Side-chain swaps in a nanobody against a helix-hairpin-helix protein

The target was a helix-hairpin-helix domain-containing protein from Alphaproteobacteria.

Target sequence: MPDTNVNTASAAELDAVPGLNGHGPEIVRYREERGGFSDLRQLEEVPGLAGKVDGRSAALTVGDAN

Starting nanobody, numbered sequentially along the chain: DVQLVESGGGSVQAGGSLRLSCAASGKIGNAGWMGWFRQAPGKEREGVAAGNKFGTKTYYADSVKGRFTVSLDNAENTVYLQMNSLKPEDTALYYCAAFRPKREGYFGESDVDYWGQGTQVTVSS

Nothing was measured in the lab, and every structure and outcome here was a computed prediction.

The first variant was G29P+E104H. Gly29 in CDR1 had grazed target Asn66, while Glu104 in CDR3 had formed a salt bridge with target Arg29 and rested against the similarly charged Glu33. The pair ranked lower, so the start remained the working design. No reliable binding arrangement emerged, though losing the bridge or stiffening CDR1 may have contributed.

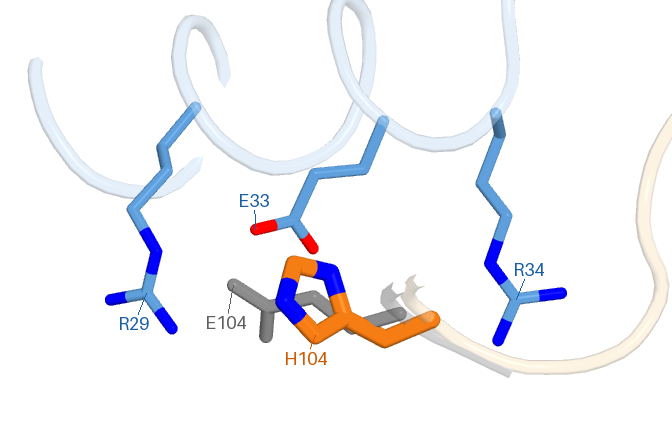
E104H beside target Arg29, Glu33 and Arg34, with the old side chain gray, the new one orange and target residues blue. These views use one predicted model apiece and draw its polar contacts as dashes; the description keeps to bonds found in a majority of the models.

G32A+F54H changed Gly32 in CDR1, which had brushed target Arg34 and Gly35, and Phe54 in CDR2, which had lain against target Arg31, Gly35 and Gly36. It came out behind in the prediction and was dropped. Its placement was uncertain, but a smaller, polar ring might have covered the glycine backbone less well.

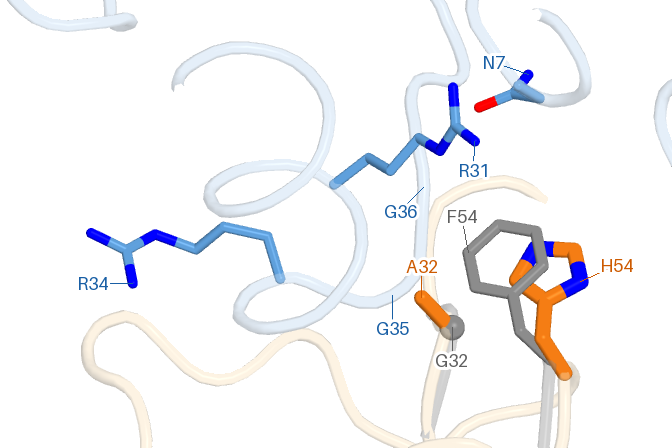
G32A+F54H laid onto the working design's pose, near target Arg31, Arg34, Gly35 and Gly36.

R103Y+E104H altered neighbors in CDR3. Arg103 had only skimmed target Arg34, and Glu104 had paired with target Arg29 beside Glu33. This variant ranked higher and became the working design. Tyr103 hydrogen-bonded to target Glu26 and nestled among Arg29, Tyr30, Glu33, Arg34 and Pro47, while His104 made a backbone hydrogen bond to target Glu33. Binder Arg100 gained a hydrogen bond to target Tyr30 but lay near the positive charge of target Arg34, which binder Pro101 no longer leaned on. The gain plausibly combined a well-seated aromatic ring with less repulsion between acids, although neither swap was tested alone.

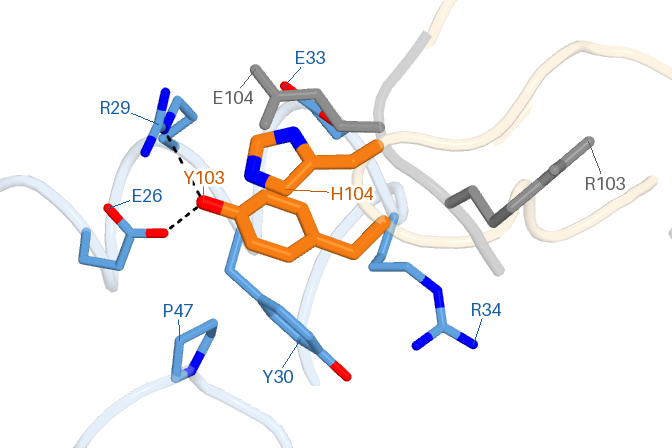
R103Y+E104H, with the old binder laid onto the new pose, among target Glu26, Arg29, Tyr30, Glu33, Arg34 and Pro47.

K57R+Y103G replaced that tyrosine along with Lys57 in CDR2, which had contacted target Glu32 and formed a salt bridge with Glu33. The combination was predicted to be strongly deleterious and was discarded. New contacts could not be assigned. Since arginine preserved the charge, removal of the ring seemed the likelier cause.

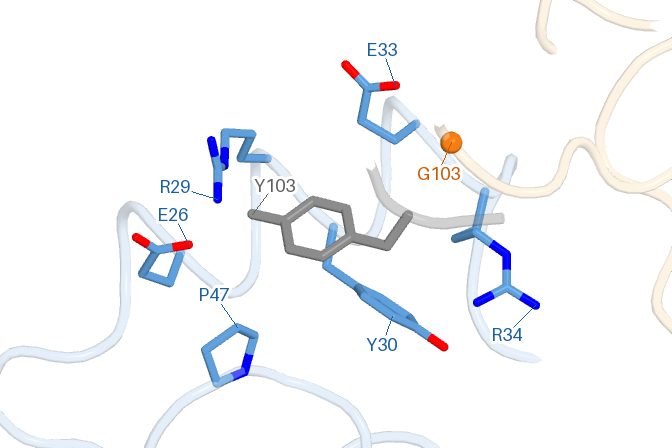
Y103G among target Glu26, Arg29, Tyr30, Glu33, Arg34 and Pro47.

N52S+T56G+K57R fell within CDR2. Asn52 had hydrogen-bonded to the backbone of target Glu32, Thr56 had lightly touched that residue, and Lys57 had paired with target Glu33. The variant ranked far lower and was set aside without a dependable model of the complex. Serine may have been too short for the backbone bond, and glycine may have loosened the loop.

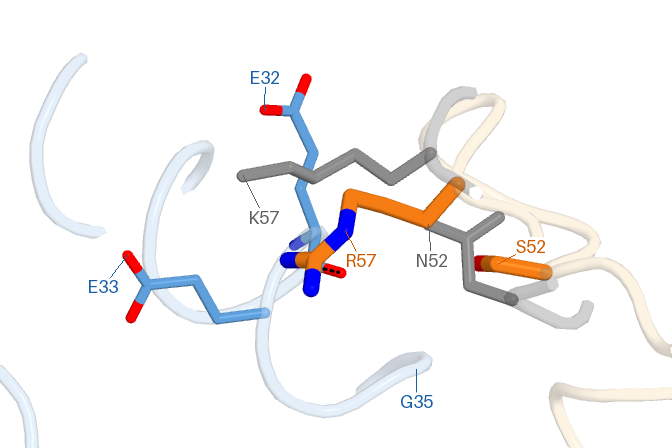
N52S+K57R near target Glu32, Glu33 and Gly35.

K57R+D113L combined the swap at Lys57, beside target Glu32 and Glu33, with one at Asp113 in CDR3, which had no consistent target contact. It came out ahead in the prediction, and both swaps were carried forward. Arg57 formed salt bridges with both glutamates despite the nearby positive charge of target Arg29, while Leu113 found no lasting partner. Arginine's broad charged head probably suited the adjacent acids, though an indirect effect of leucine remained possible. The earlier losses involving K57R now seemed more attributable to its companions.

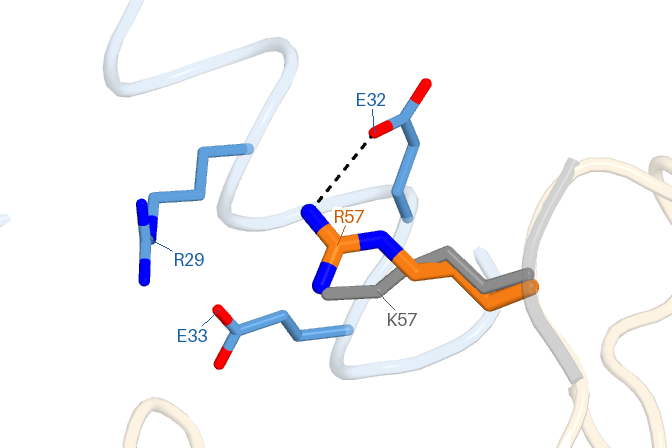
K57R beside target Arg29, Glu32 and Glu33.

In N52D+R57H+Y103G, the outgoing residues had held the backbone of target Glu32, the Glu32 and Glu33 side chains, and the patch around target Tyr30, respectively. The result ranked far lower and was not kept. It could not be placed reliably. Adding an acid and weakening a positive charge beside the glutamates could each have hurt, as could losing the ring.

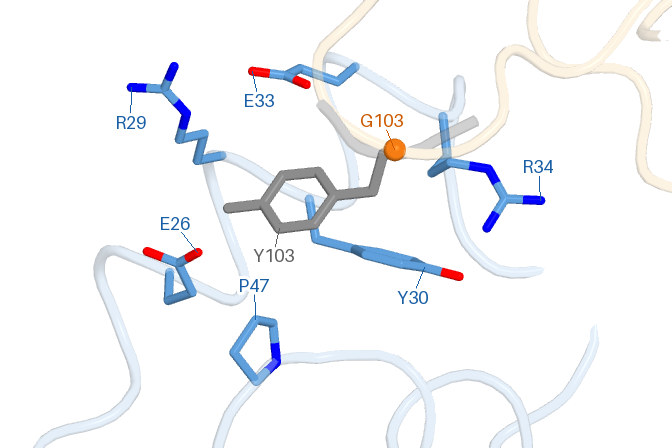
Y103G overlaid on the working design's pose, with target Glu26, Tyr30, Arg34 and Pro47.

G32S+R100E changed Gly32, at the fringe of target Arg34 and Gly35, and Arg100 in CDR3, which had rested on target Arg34 and hydrogen-bonded to its backbone and that of Gly36. The prediction put it far behind, leaving the working design unchanged. Its contacts were unresolved. Glutamate offered a charge opposite to that of target Arg34, but presumably could not replace arginine as a hydrogen-bond donor.

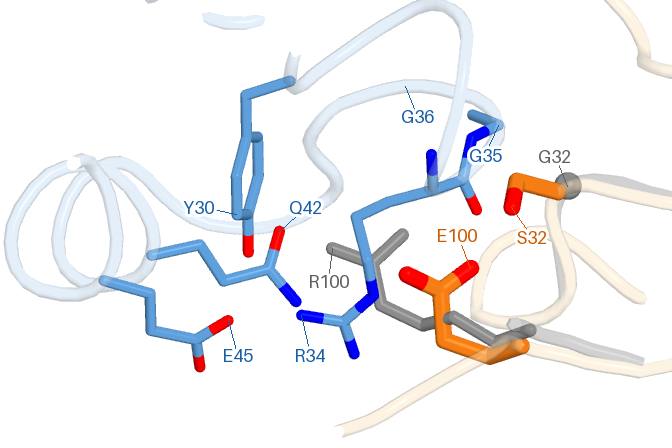
G32S+R100E laid onto the working design's pose, near target Tyr30, Arg34, Gly35 and Gly36.

N52Y+T56S+R100G exchanged Asn52 and Thr56, both in contact with target Glu32, and Arg100, bonded to the target backbone at Arg34 and Gly36. It was predicted to be highly deleterious and was dropped. No clear pose resulted, perhaps because backbone bonds from CDR2 and CDR3 were disturbed together.

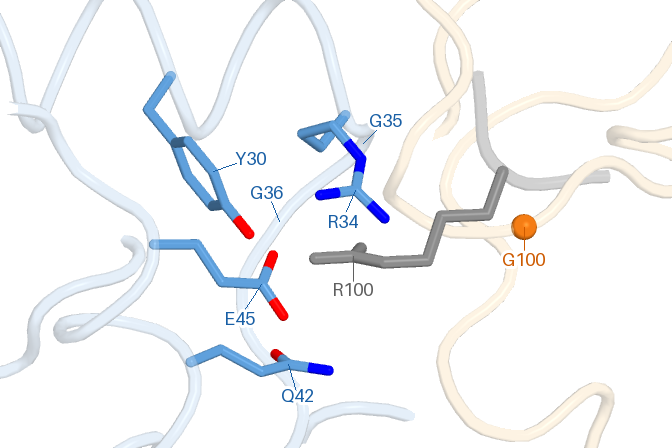
R100G overlaid on the working design's pose, beside target Tyr30, Arg34 and Gly36.

F54M+R57Q+Y103R replaced the ring over target Arg31, Gly35 and Gly36, the arginine bridging target Glu32 and Glu33, and the tyrosine bonded to target Glu26. It ranked far below the working design, which stayed in place. The binding geometry was uncertain, but giving up aromatic surfaces along with the salt bridges was a plausible cause.

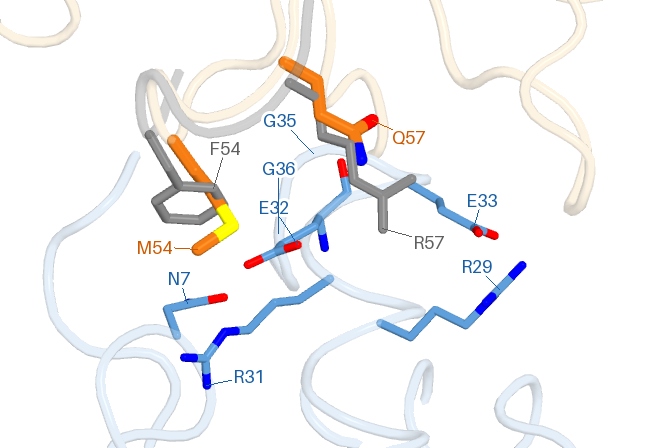
F54M+R57Q near target Arg31, Glu32, Glu33, Gly35 and Gly36.

R100F+Y103L put hydrophobic residues where Arg100 had bonded to the target backbone and Tyr103 to target Glu26. This pair came out far behind in the prediction and was discarded. No trustworthy contacts emerged. Neither new side chain could form hydrogen bonds, suggesting that this surface needed more than nonpolar bulk.

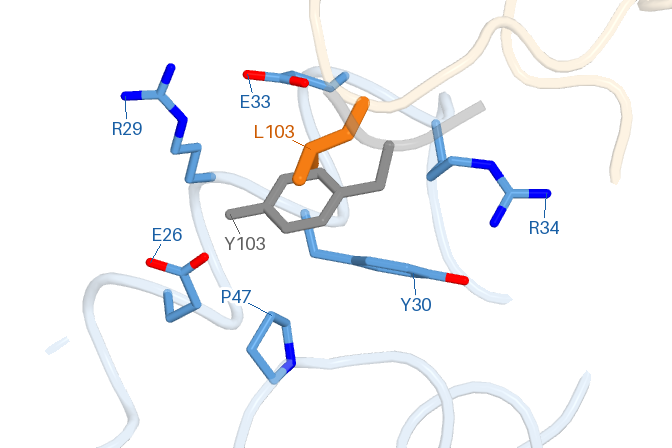
Y103L laid onto the working design's pose, among target Glu26, Arg29, Tyr30 and Pro47.

I28T+G29P+K53R involved light contacts: Ile28 and Gly29 in CDR1 had brushed target Asn66, and Lys53 in CDR2 had skimmed target Gly35, Gly36 and Ala65. The set was predicted to be beneficial and entered the working design. Arg53 hydrogen-bonded to the backbone of target Gly35 and lay against Asn66. Pro29 grazed target Ser38 and Ala65, and Thr28 had no persistent contact. The new backbone bond was the most visible explanation, but reshaping CDR1 may also have helped. G29P, part of an earlier loss, was at least tolerated here.

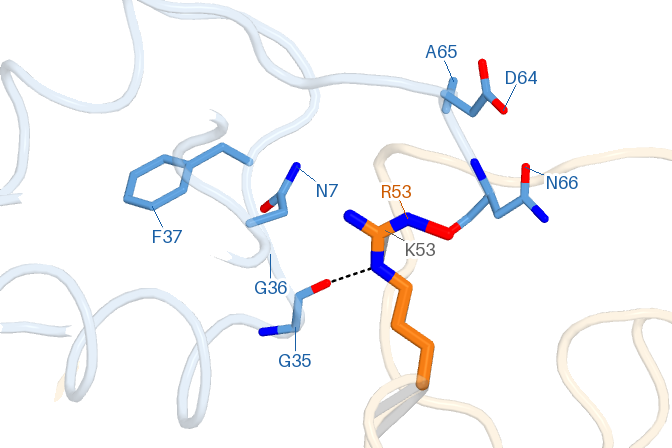
K53R beside target Gly35, Gly36, Ala65 and Asn66.

P101W+H104K returned to CDR3. By then, Pro101 had a backbone hydrogen bond to target Arg34, while His104 rested on target Arg29 and bonded to Glu33 through both backbone and side chain. The variant ranked far lower and was left behind, with its pose undetermined. Tryptophan may have distorted or crowded the loop, and lysine may not have reproduced histidine's fit.

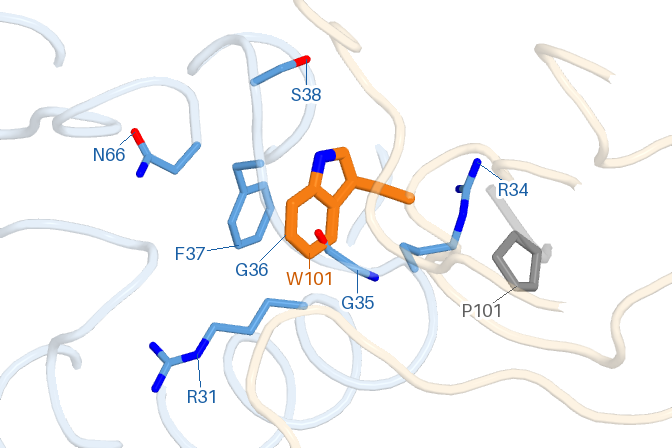
P101W overlaid on the working design's pose, near target Arg34, Gly35 and Gly36.

P29E+F54Y+T56V changed Pro29, near target Ser38 and Ala65; Phe54, against target Asn7, Arg31, Gly35 and Gly36; and Thr56, against target Glu32. The predicted effect was strongly deleterious, and none of the swaps was kept. Without a credible pose, the contacts did not explain so large a loss. An extra hydroxyl on the ring might have been hard to accommodate, but either other swap could have mattered.

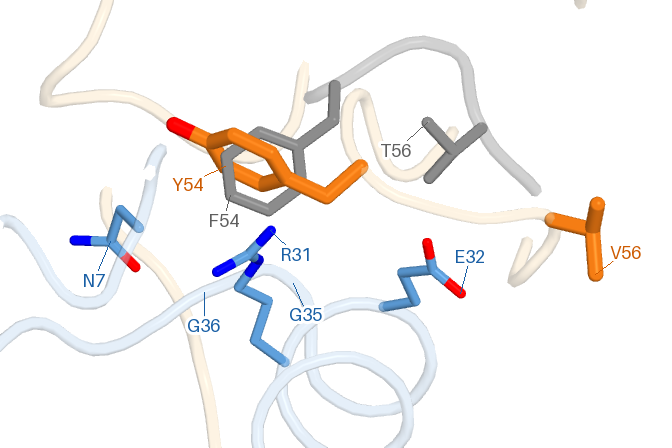
F54Y+T56V with target Asn7, Arg31, Glu32, Gly35 and Gly36.

N30I+P101A replaced Asn30 in CDR1, hydrogen-bonded to target Ser38, and Pro101, whose backbone had bonded to target Arg34. It fell far behind in the prediction and was dropped. The complex was poorly defined. Isoleucine lacked the amide needed to bond to serine, and alanine may have made CDR3 too flexible.

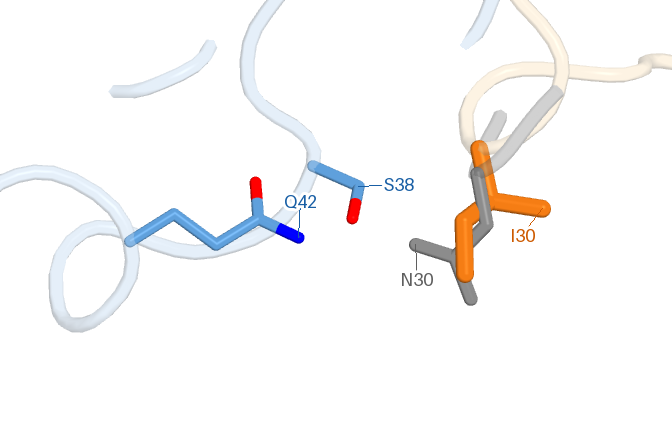
N30I beside target Ser38 and Gln42.

N30L+R53G+R100K altered each CDR. Asn30 had bonded to target Ser38, Arg53 to the backbone of target Gly35, and Arg100 to target Tyr30 and the backbone of Arg34 and Gly36. It ranked far lower, so the working design stood. No settled arrangement was found. Leucine and glycine probably forfeited their predecessors' bonds, and lysine may have kept the charge without matching arginine's spread of donors.

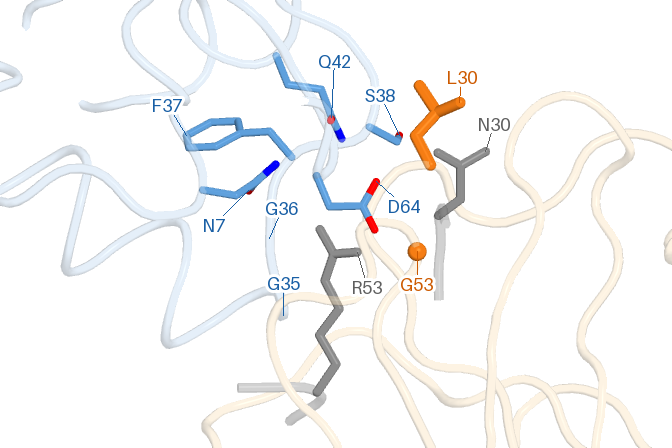
N30L+R53G near target Gly35, Gly36, Ser38 and Gln42.

W33R+R53I changed Trp33 in CDR1 and Arg53, which had hydrogen-bonded to the target backbone at Glu33 and Gly35, respectively. The pair was predicted to be highly deleterious and was not adopted. Its contacts could not be read with confidence. Isoleucine had no side-chain donor, and flexible arginine may have been a poor substitute for the rigid indole.

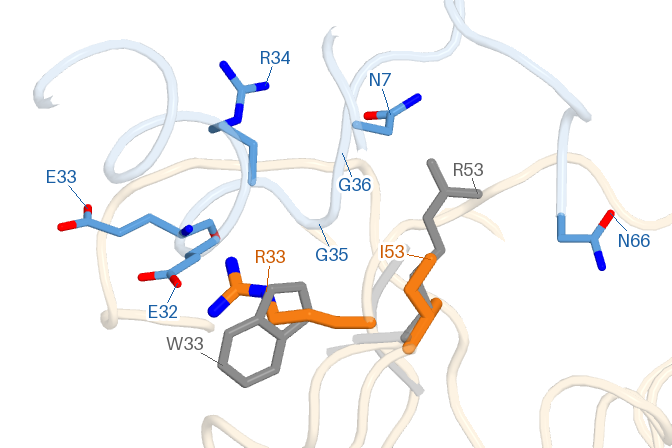
W33R+R53I laid onto the working design's pose, near target Glu33, Gly35 and Asn66.

The best design overall carried I28T+G29P+K53R+K57R+R103Y+E104H+D113L. It ranked far higher than the start, and its interface was predicted with moderate confidence.

Final sequence: DVQLVESGGGSVQAGGSLRLSCAASGKTPNAGWMGWFRQAPGKEREGVAAGNRFGTRTYYADSVKGRFTVSLDNAENTVYLQMNSLKPEDTALYYCAAFRPKYHGYFGESDVLYWGQGTQVTVSS

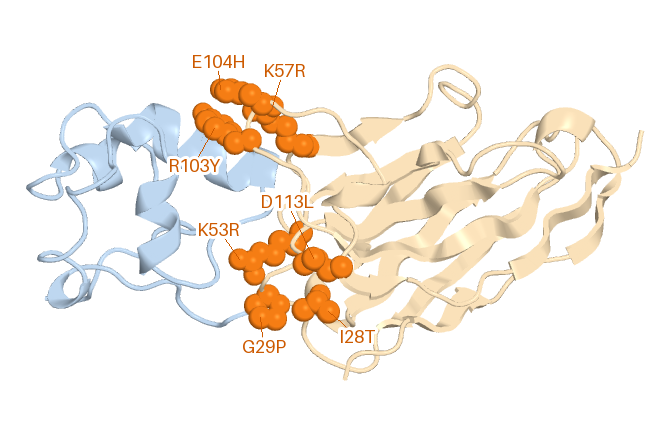
The whole final complex, with the target pale blue, the binder pale orange and side chains that differ from the start as orange spheres.

Taken together, the predictions favored a binder that covered the target's helix from Glu26 to Arg34 and the following loop with aromatic rings and hydrogen-bond donors. In CDR3, that meant Tyr103 lying among target Arg29, Tyr30 and Pro47 while bonding to Glu26, Arg100 reaching the target backbone, Pro101 probably holding the loop's shape, and His104 in place of an acid beside target Glu33. In CDR2, it meant Arg57 spanning target Glu32 and Glu33, Phe54 covering target Gly35 and Gly36, Thr56 against target Glu32, and donors at Asn52 and Arg53 for exposed target backbone. CDR1 supplied the Asn30 amide for target Ser38 and the Trp33 indole for the backbone of target Glu33.

The predictions disfavored variants that removed the rings at binder positions 54 and 103, replaced Arg100 or Pro101, gave up the positive charge at 57, or traded hydrogen-bond donors for acidic, nonpolar or very small residues. Because every variant combined swaps, these preferences remained inferences about the individual positions.